The target here is the 41 kDa subunit of the Arp2/3 complex, from Rhabditida, a protein that helps cells build branched actin networks. The binder is a nanobody of 121 residues. Everything below, structures and rankings alike, comes out of computation; nobody has tested any of these designs at the bench.

Target sequence: MVQASVSPPVPHWELGIGSIACHAWNKDRTQIAVSPSNNEIHIFEKSGDCWRSIHILTEHDLLITGIDWAPDTNRIVSCSHDKNAFVWTFDPKQGQWKPELVWIRTKSGSNLCKVVTKRK
Starting nanobody: QVQLVESGGGLVQAGGSLRLSCAASGFTGIIIYMWWYRQAPGKEREWVAAIGAGSGTAWYADSVKGRFTISRDNAKNTVYLQMNSLKPEDTAVYYCNVAVPVSPSKNEKYWGQGTQVTVSA

Predicted complex (target, then binder):
């Protein structure tokens, strides 16, 4: 980090992972999506004083570079060095997050995770 | 071994209410998700409701929204389904389903035996 002071949202040892490369909170801040500097996204839920791993999202092939959690739609968007982005929608019938590969086109030539939340 | 026992079913007139319970035992750890499903005679099993572990987040099938409420008691490892404004089409065997952790990164699902709900006109 190049900023003078940035605190992680939760210490990585409380989550049982080696690091936190990126993260996003859900609307109620009852769940957090984190990437431990790899190609995975781990979703944790707080239960009392403890965090519990409830999902691992493994669709990306390389390091996750961004995660955002849309509060109005409860969708997660993720970006990776694999040059892909996914929108994840929770399926409560299966208890699973379902990925959908998204095509992102920006005028600036950069990939931005937040851009995909406006597509249908 | 994991055991799930549903109870609270019975015969009720349309417009009435029932409260189903599903008591889970025979496992270690904390249940991640709990579901209610139902199956009417001659039809496929359909999802009714789900509830998450620590958040209390609940989801409902469109056909039961506003009428059914799922809840849980973690101290008793029990999930409940409060069913109000019952209709004849709610007649079915109701099953609970739970996802329990079997390793830090893997869950397994278990089904109960079912409890009959019959709603008369």
């Amino acid at each position: 980090m190049v900023q003078a002071s940035v605190s992680p949202p939760v210490p990585h040892w409380e989550l049982g992972i080696g690091s936190i490369a990126c993260h996003a909170w859900n609307k109620d801040r009852t769940q957090i999506a984190v990437s431990p500097s790899n190609n995975e996204i781990h979703i944790f839920e707080k239960s009392g004083d403890c965090w519990r791993s409830i999902h691992i999202l493994t669709e990306h092939d390389l390091l996750i570079t961004g995660i955002d959690w849309a509060p109005d739609t409860n969708r997660i968007v993720s970006c990776s060095h694999d040059k892909n982005a996914f929108v994840w929608t929770f399926d409560p019938k299966q208890g699973q997050w379902k990925p959908e590969l998204v095509w992102i086109r920006t005028k600036s030539g950069s990939n931005l995770c937040k851009v995909v939340t406006k597509r249908k | 071994q994991v055991q799930l026992v549903e109870s609270g079913g019975g015969l009720v007139q349309a417009g009435g209410s029932l409260r189903l319970s599903c008591a889970a035992s025979g496992f270690t750890g904390i249940i991640i998700y709990m579901w209610w499903y139902r199956q009417a005679p001659g039809k496929e099993r359909e999802w009714v409701a789900a509830i998450g572990a620590g958040s209390g987040t609940a989801w409902y099938a469109d056909s039961v929204k506003g009428r059914f409420t799922i809840s849980r008691d973690n101290a008793k490892n029990t999930v409940y389904l409060q069913m109000n404004s019952l209709k004849p089409e709610d007649t079915a065997v109701y099953y609970c389903n739970v996802a329990v952790p079997v390793s830090p990164s893997k869950n397994e699902k278990y089904w109960g035996q079912g409890t009959q709900v019959t709603v008369s006109a």

Numbers simply count along each chain as shown, so they won't match the usual antibody schemes.

In the starting model, the nanobody sits on a group of target strands plus the loop around Pro92, Lys93 and Gln94. From CDR1, Ile30 covers Arg52 and makes a backbone hydrogen bond to it, Ile32 lies against Ile54, and Tyr33 hydrogen-bonds to His55 while resting on His55 and Phe90. Trp35, also in CDR1, has its side chain hydrogen-bonded to the backbone of Pro92. The framework helps too: Tyr37 reaches the backbone of Lys93, and Trp47 covers Pro92 and Lys93. In CDR2, Ser55 hydrogen-bonds to Glu45 through both its backbone and its side chain, and Trp59 covers Phe90 and Pro92. CDR3 contributes Lys109, whose side chain bonds to the backbone of Gln94. This design is the first parent, and each round is compared with the parent of the moment.

The first round tries W35N, in CDR1. It ranks far worse, so the parent stays put. Trp35 gives the interface a hydrogen bond to the backbone of Pro92. Asparagine is polar and could in principle form one as well, but it is much smaller and not aromatic, and the model no longer settles on a trustworthy placement of the nanobody. That suggests the bulk of tryptophan matters here, not just its ability to hydrogen-bond.

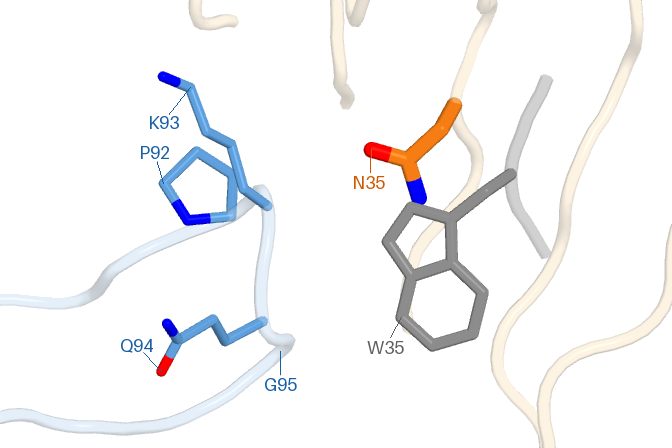
Close-up of W35N, with the old side chain in gray, the new one in orange and target residues Pro92, Lys93, Gln94 and Gly95 in blue. Only one of the repeated predictions is pictured each time, with dashes for its possible hydrogen bonds; the text goes by what most predictions agree on, which may be fewer bonds.

Next comes I30P, at the Arg52 end of CDR1. Predicted affinity rises, and this design becomes the parent. Ile30 had a backbone hydrogen bond to the target's Arg52 as well as side-chain contact with it; Pro30 keeps only the side-chain contact. The whole nanobody shifts a little, and Tyr33 now also touches Gly95. A better overall fit may make up for the lost hydrogen bond, though the contacts alone don't settle it.

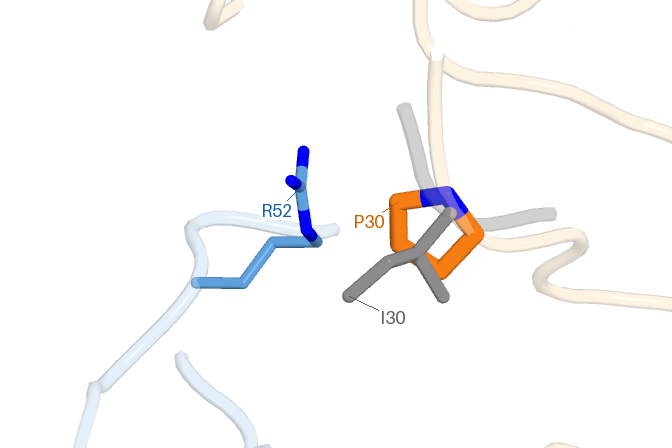
Close-up of I30P beside target residue Arg52.

The following round makes two CDR1 substitutions together, Y33M and W35Q. Predicted binding is far weaker, and the parent is kept. In the parent, Tyr33 hydrogen-bonds to His55 and lies against His55, Phe90 and Gly95, while Trp35 bonds to the backbones of Pro92 and Lys93 and rests on Lys93. Methionine is greasy but has no hydroxyl or aromatic ring, and glutamine is polar but lacks tryptophan's large ring system. With no reliable placement to inspect, the damage can't be divided between them, although the glutamine result agrees with what asparagine did at 35.

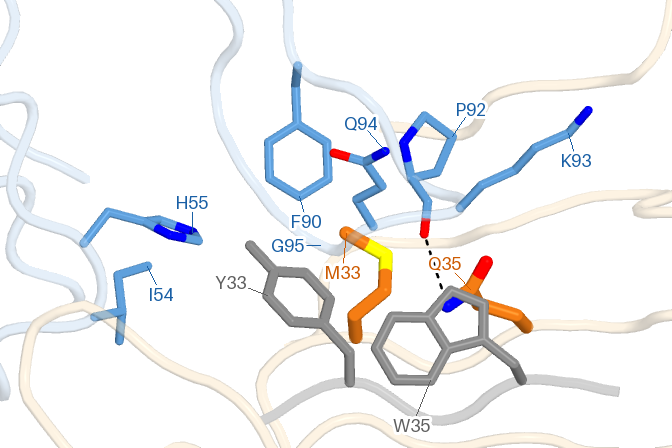
Close-up of Y33M and W35Q, with target residues including His55, Phe90, Pro92 and Lys93.

A53Q moves the action to CDR2. It is tolerated, with predicted affinity essentially unchanged, so the parent remains. Ala53 only grazes the target's Glu45; Gln53 grazes Glu45 and Ser47. A longer polar side chain that finds no firm partner plausibly has little to offer.

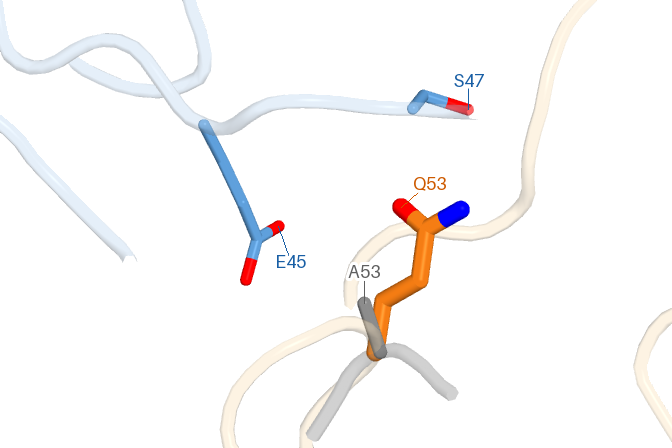
Close-up of A53Q near target residues Glu45 and Ser47.

Another pair follows: Y33R in CDR1 with S105V in CDR3. Together they are predicted to destabilize the complex severely, and the parent stands. Tyr33 has the contacts with His55, Phe90 and Gly95 already described, whereas Ser105 makes only a faint contact with Ile56. Arginine brings a positive charge and no aromatic ring, which looks like a poor replacement beside Phe90. Still, valine changes at the same time and no confident model comes back, so the blame remains shared.

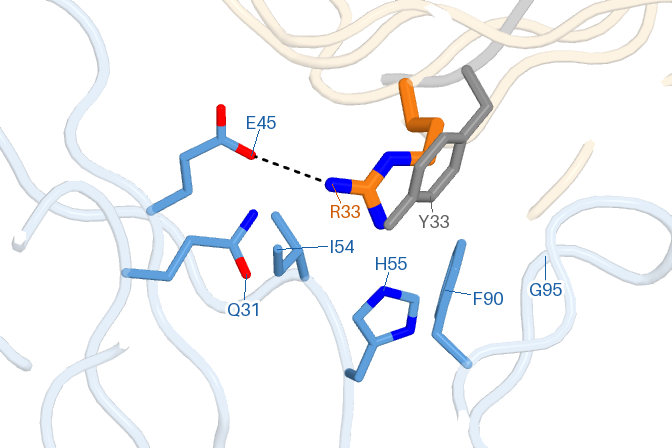
Close-up of Y33R, with target residues including Ile54, His55, Phe90 and Gly95.

W59L, in CDR2, is a single substitution. It is predicted to be very damaging, and the parent is unchanged. Trp59 spreads over the target's Phe90 and Pro92. Leucine is also hydrophobic, but it is smaller and has no aromatic ring, and the predicted complex loses its confident arrangement. Greasiness by itself doesn't seem to be enough.

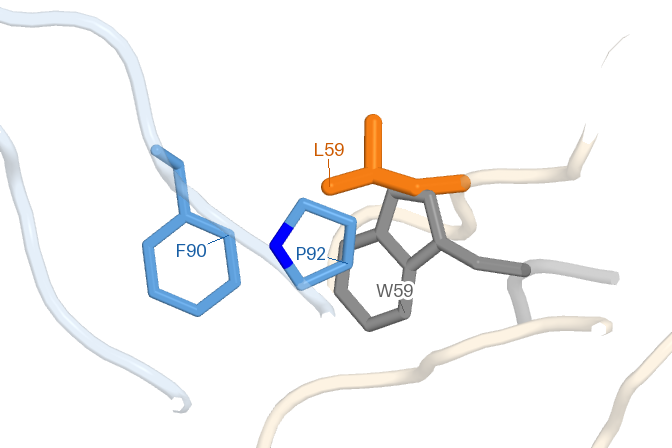
Close-up of W59L at target residues Phe90 and Pro92.

The same position gets W59I. This version also ranks far worse than the parent, which carries on. Isoleucine, like leucine, gives up the broad aromatic surface facing Phe90 and Pro92, and again no dependable placement emerges. The likeliest reading is that the site wants an aromatic ring, or at least more bulk than either aliphatic side chain supplies.

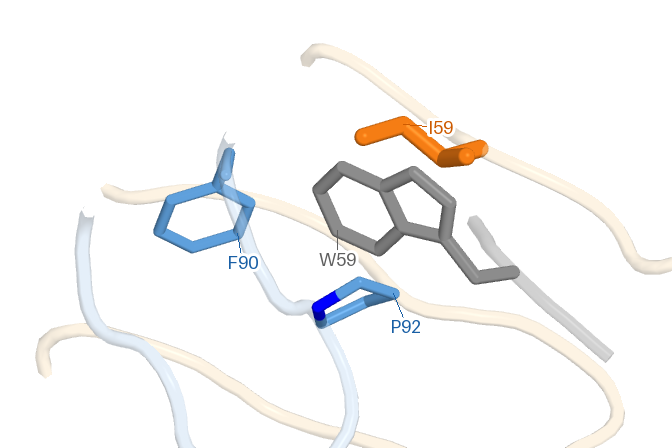
Close-up of W59I at target residues Phe90 and Pro92.

Now CDR3, with P101L. Predicted affinity rises sharply, and the substitution is carried forward in a new parent. Pro101 has no lasting contact with the target, while Leu101 lies against Arg52 and Ile54. A hydrophobic side chain beside Ile54 makes good chemical sense. Other contacts appear as well: Ala50 touches Pro92, and Ser105 hydrogen-bonds to Ser53 through both its backbone and its side chain.

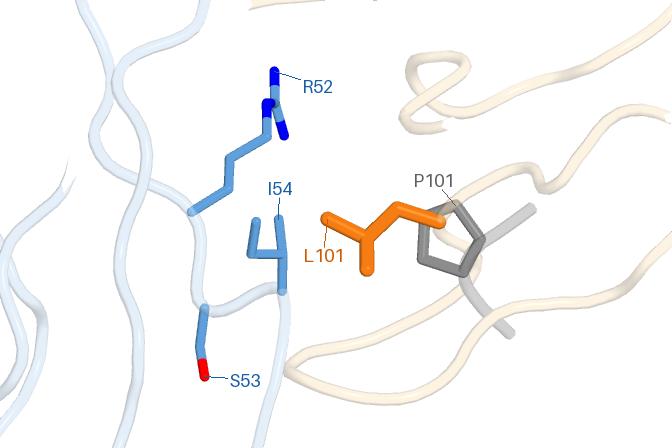
Close-up of P101L, with target residues Arg52, Ser53 and Ile54.

Two substitutions arrive together next, S55T in CDR2 and S105G in CDR3. The pair is predicted to be advantageous and becomes the parent. By this stage Ser55 only grazes Glu45; Thr55 rests on Gln31 instead. Ser105 has a backbone-to-backbone hydrogen bond with Ser53, side-chain hydrogen bonds to Ser53 and to the backbone of His55, and contact with His55 and Ile56. Gly105 keeps just the backbone pairing. That is a net loss of visible contacts at 105, so the contacts don't explain the gain, and neither substitution can claim it alone.

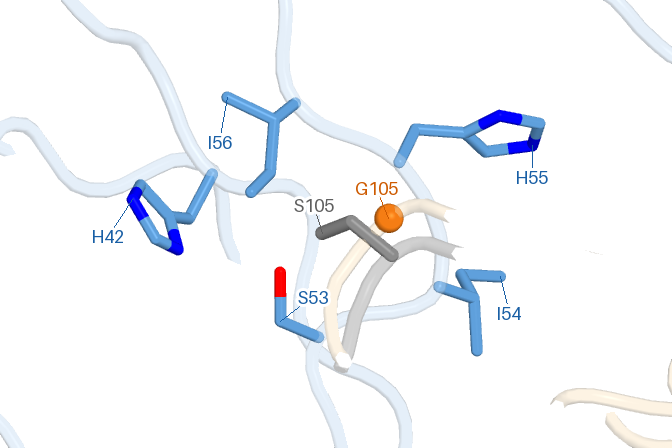
Close-up of S105G, with target residues including Ser53, His55 and Ile56.

P30V returns to CDR1. Its rank is level with the parent's, so Pro30 stays. Both side chains rest on Arg52, and both are compact and nonpolar, which fits the lack of any real difference.

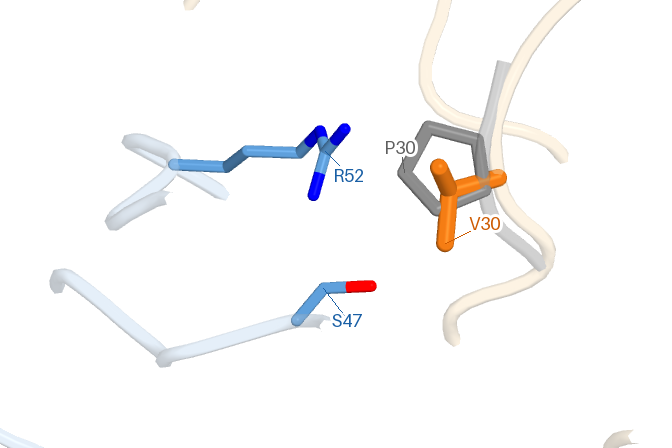
Close-up of P30V near target residues Ser47 and Arg52.

T55I revisits CDR2. It makes no meaningful difference to predicted binding, and the parent keeps its threonine. Thr55 sits against Gln31, while Ile55 only brushes Thr30 and Glu45. Losing that contact costs little in the prediction, so position 55 is probably not carrying much of the load.

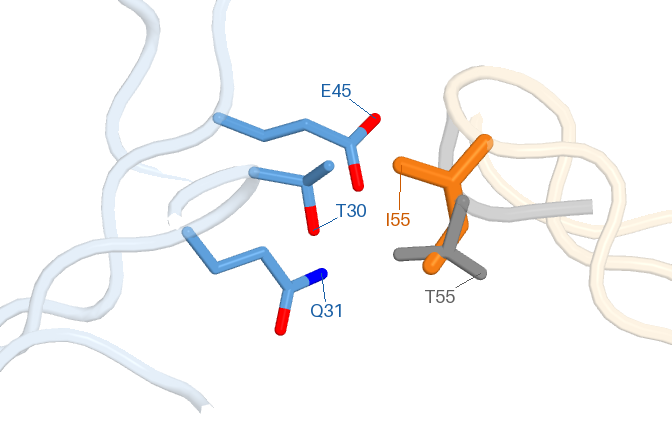
Close-up of T55I, with target residues Thr30, Gln31 and Glu45.

Y33D and L101D put two acids into the interface at once. The combination ranks far worse, and the parent is retained. Tyr33 covers His55, Phe90 and Gly95 and hydrogen-bonds to His55; Leu101 covers Arg52 and Ile54. Aspartate is small and charged, a poor stand-in for either side chain against Phe90 or Ile54, even with Arg52 nearby to offer an opposite charge. No confident placement survives, and the two effects can't be separated.

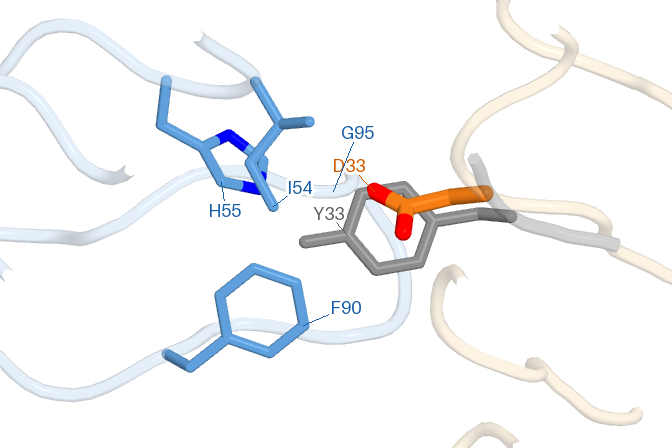
Close-up of Y33D, with target residues Ile54, His55, Phe90 and Gly95.

L101S is paired with G105T, both in CDR3. Predicted affinity falls steeply, leaving the parent in place. Ser101 merely skims Arg52 and no longer reaches Ile54, as expected for a small polar side chain. Thr105 gains contact with Ile56, but the backbone pairing with Ser53 disappears. Either loss could matter, and this round can't say which weighs more.

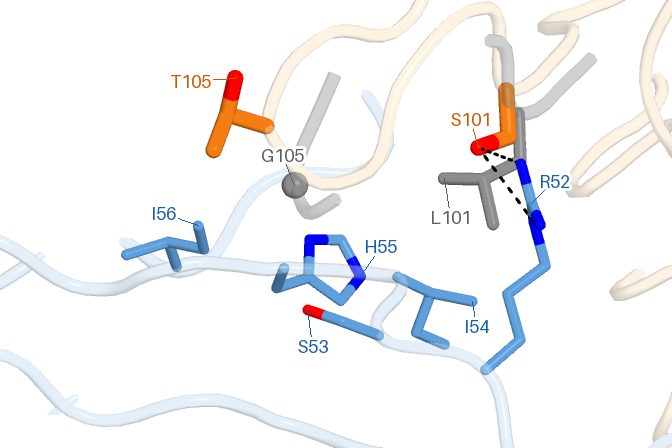
Close-up of L101S and G105T, with target residues including Arg52, Ser53, Ile54 and Ile56.

G54K in CDR2 is combined with G105I in CDR3. The pair is predicted to be strongly damaging, and the parent holds. Lys54 does what its charge suggests, settling against Glu45 and also Ser47, where Gly54 only grazed Glu45. Ile105 touches Ile56 but, like Thr105, loses the backbone hydrogen bond to Ser53. Elsewhere, Thr55 lets go of Gln31 and Leu101 lets go of Ile54. The new contacts evidently don't pay for these losses, though the culprit isn't isolated.

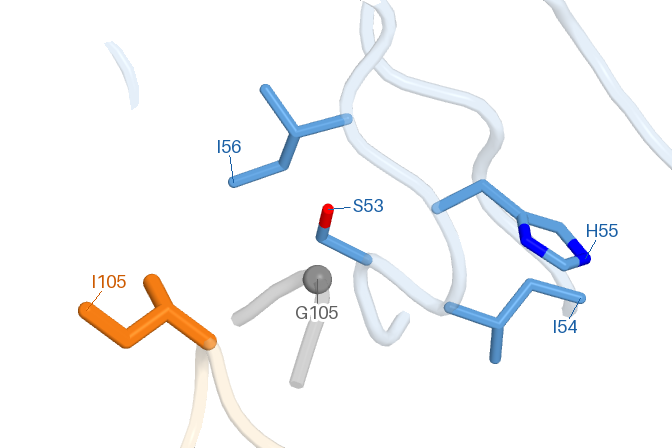
Close-up of G105I, with target residues Ser53, Ile54, His55 and Ile56.

A50Y and T55K both fall in CDR2. Predicted binding is much weaker, and the parent is kept. Ala50 touches Pro92; Tyr50 reaches both Pro92 and Phe90, yet Trp59 loses its contact with Phe90. Lys55 has no lasting contact, where Thr55 had Gln31. The larger Tyr50 may be crowding Trp59 out, but with two substitutions that remains a guess.

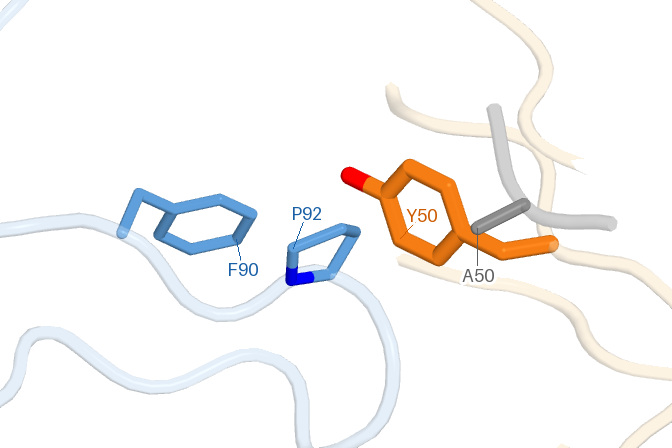
Close-up of A50Y, with target residues Phe90 and Pro92.

That leaves the parent from the S55T and S105G round as the best design overall. It differs from the start by I30P, S55T, P101L and S105G, and it ranks far better than the start in the predictions.

Final nanobody: QVQLVESGGGLVQAGGSLRLSCAASGFTGPIIYMWWYRQAPGKEREWVAAIGAGTGTAWYADSVKGRFTISRDNAKNTVYLQMNSLKPEDTAVYYCNVAVLVSPGKNEKYWGQGTQVTVSA

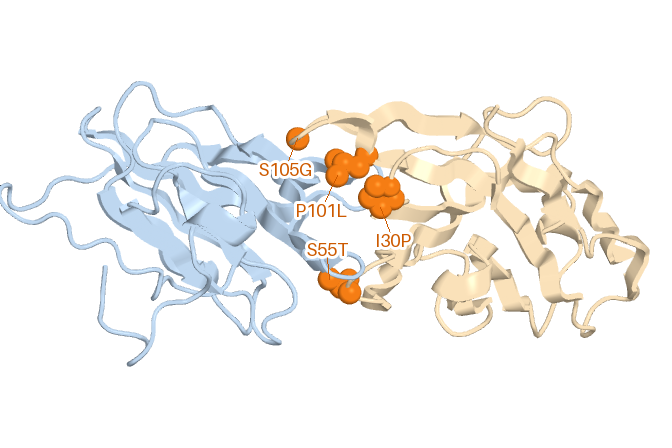
The whole final complex, target in pale blue and nanobody in pale orange, with the side chains that differ from the start shown as orange spheres.

So what does this target want from a binder? The predictions favor large aromatic side chains around Phe90 and the Pro92 loop. Trp59 is the clearest case, since leucine and isoleucine each fail there alone. Trp35 is nearly as clear: asparagine fails alone, and glutamine fails in company. Tyr33 looks just as important, with its ring near Phe90 and its hydrogen bond to His55, but methionine, arginine and aspartate were all tried alongside other substitutions, so that case is strong rather than proven.

At 101, the predictions favor a hydrophobic side chain against Ile54 and Arg52. Leucine brings a large gain by itself, while serine and aspartate appear only in losing pairs. At 105, glycine with its backbone bond to Ser53 belongs to the best design; threonine and isoleucine lose that bond, again in pairs, so bulk there is best treated with caution. Position 30 accepts a compact nonpolar residue over Arg52, with proline predicted better than isoleucine and about equal to valine. Positions 53 and 55 are more forgiving: glutamine at 53 and isoleucine at 55 change little. Be wary of adding a large side chain at 50, next to Trp59, or a lysine at 54 or 55, though none of those was tested alone. In short, keep the aromatic contacts and the greasy patch at Ile54, and don't trade them for extra charge or bulk nearby.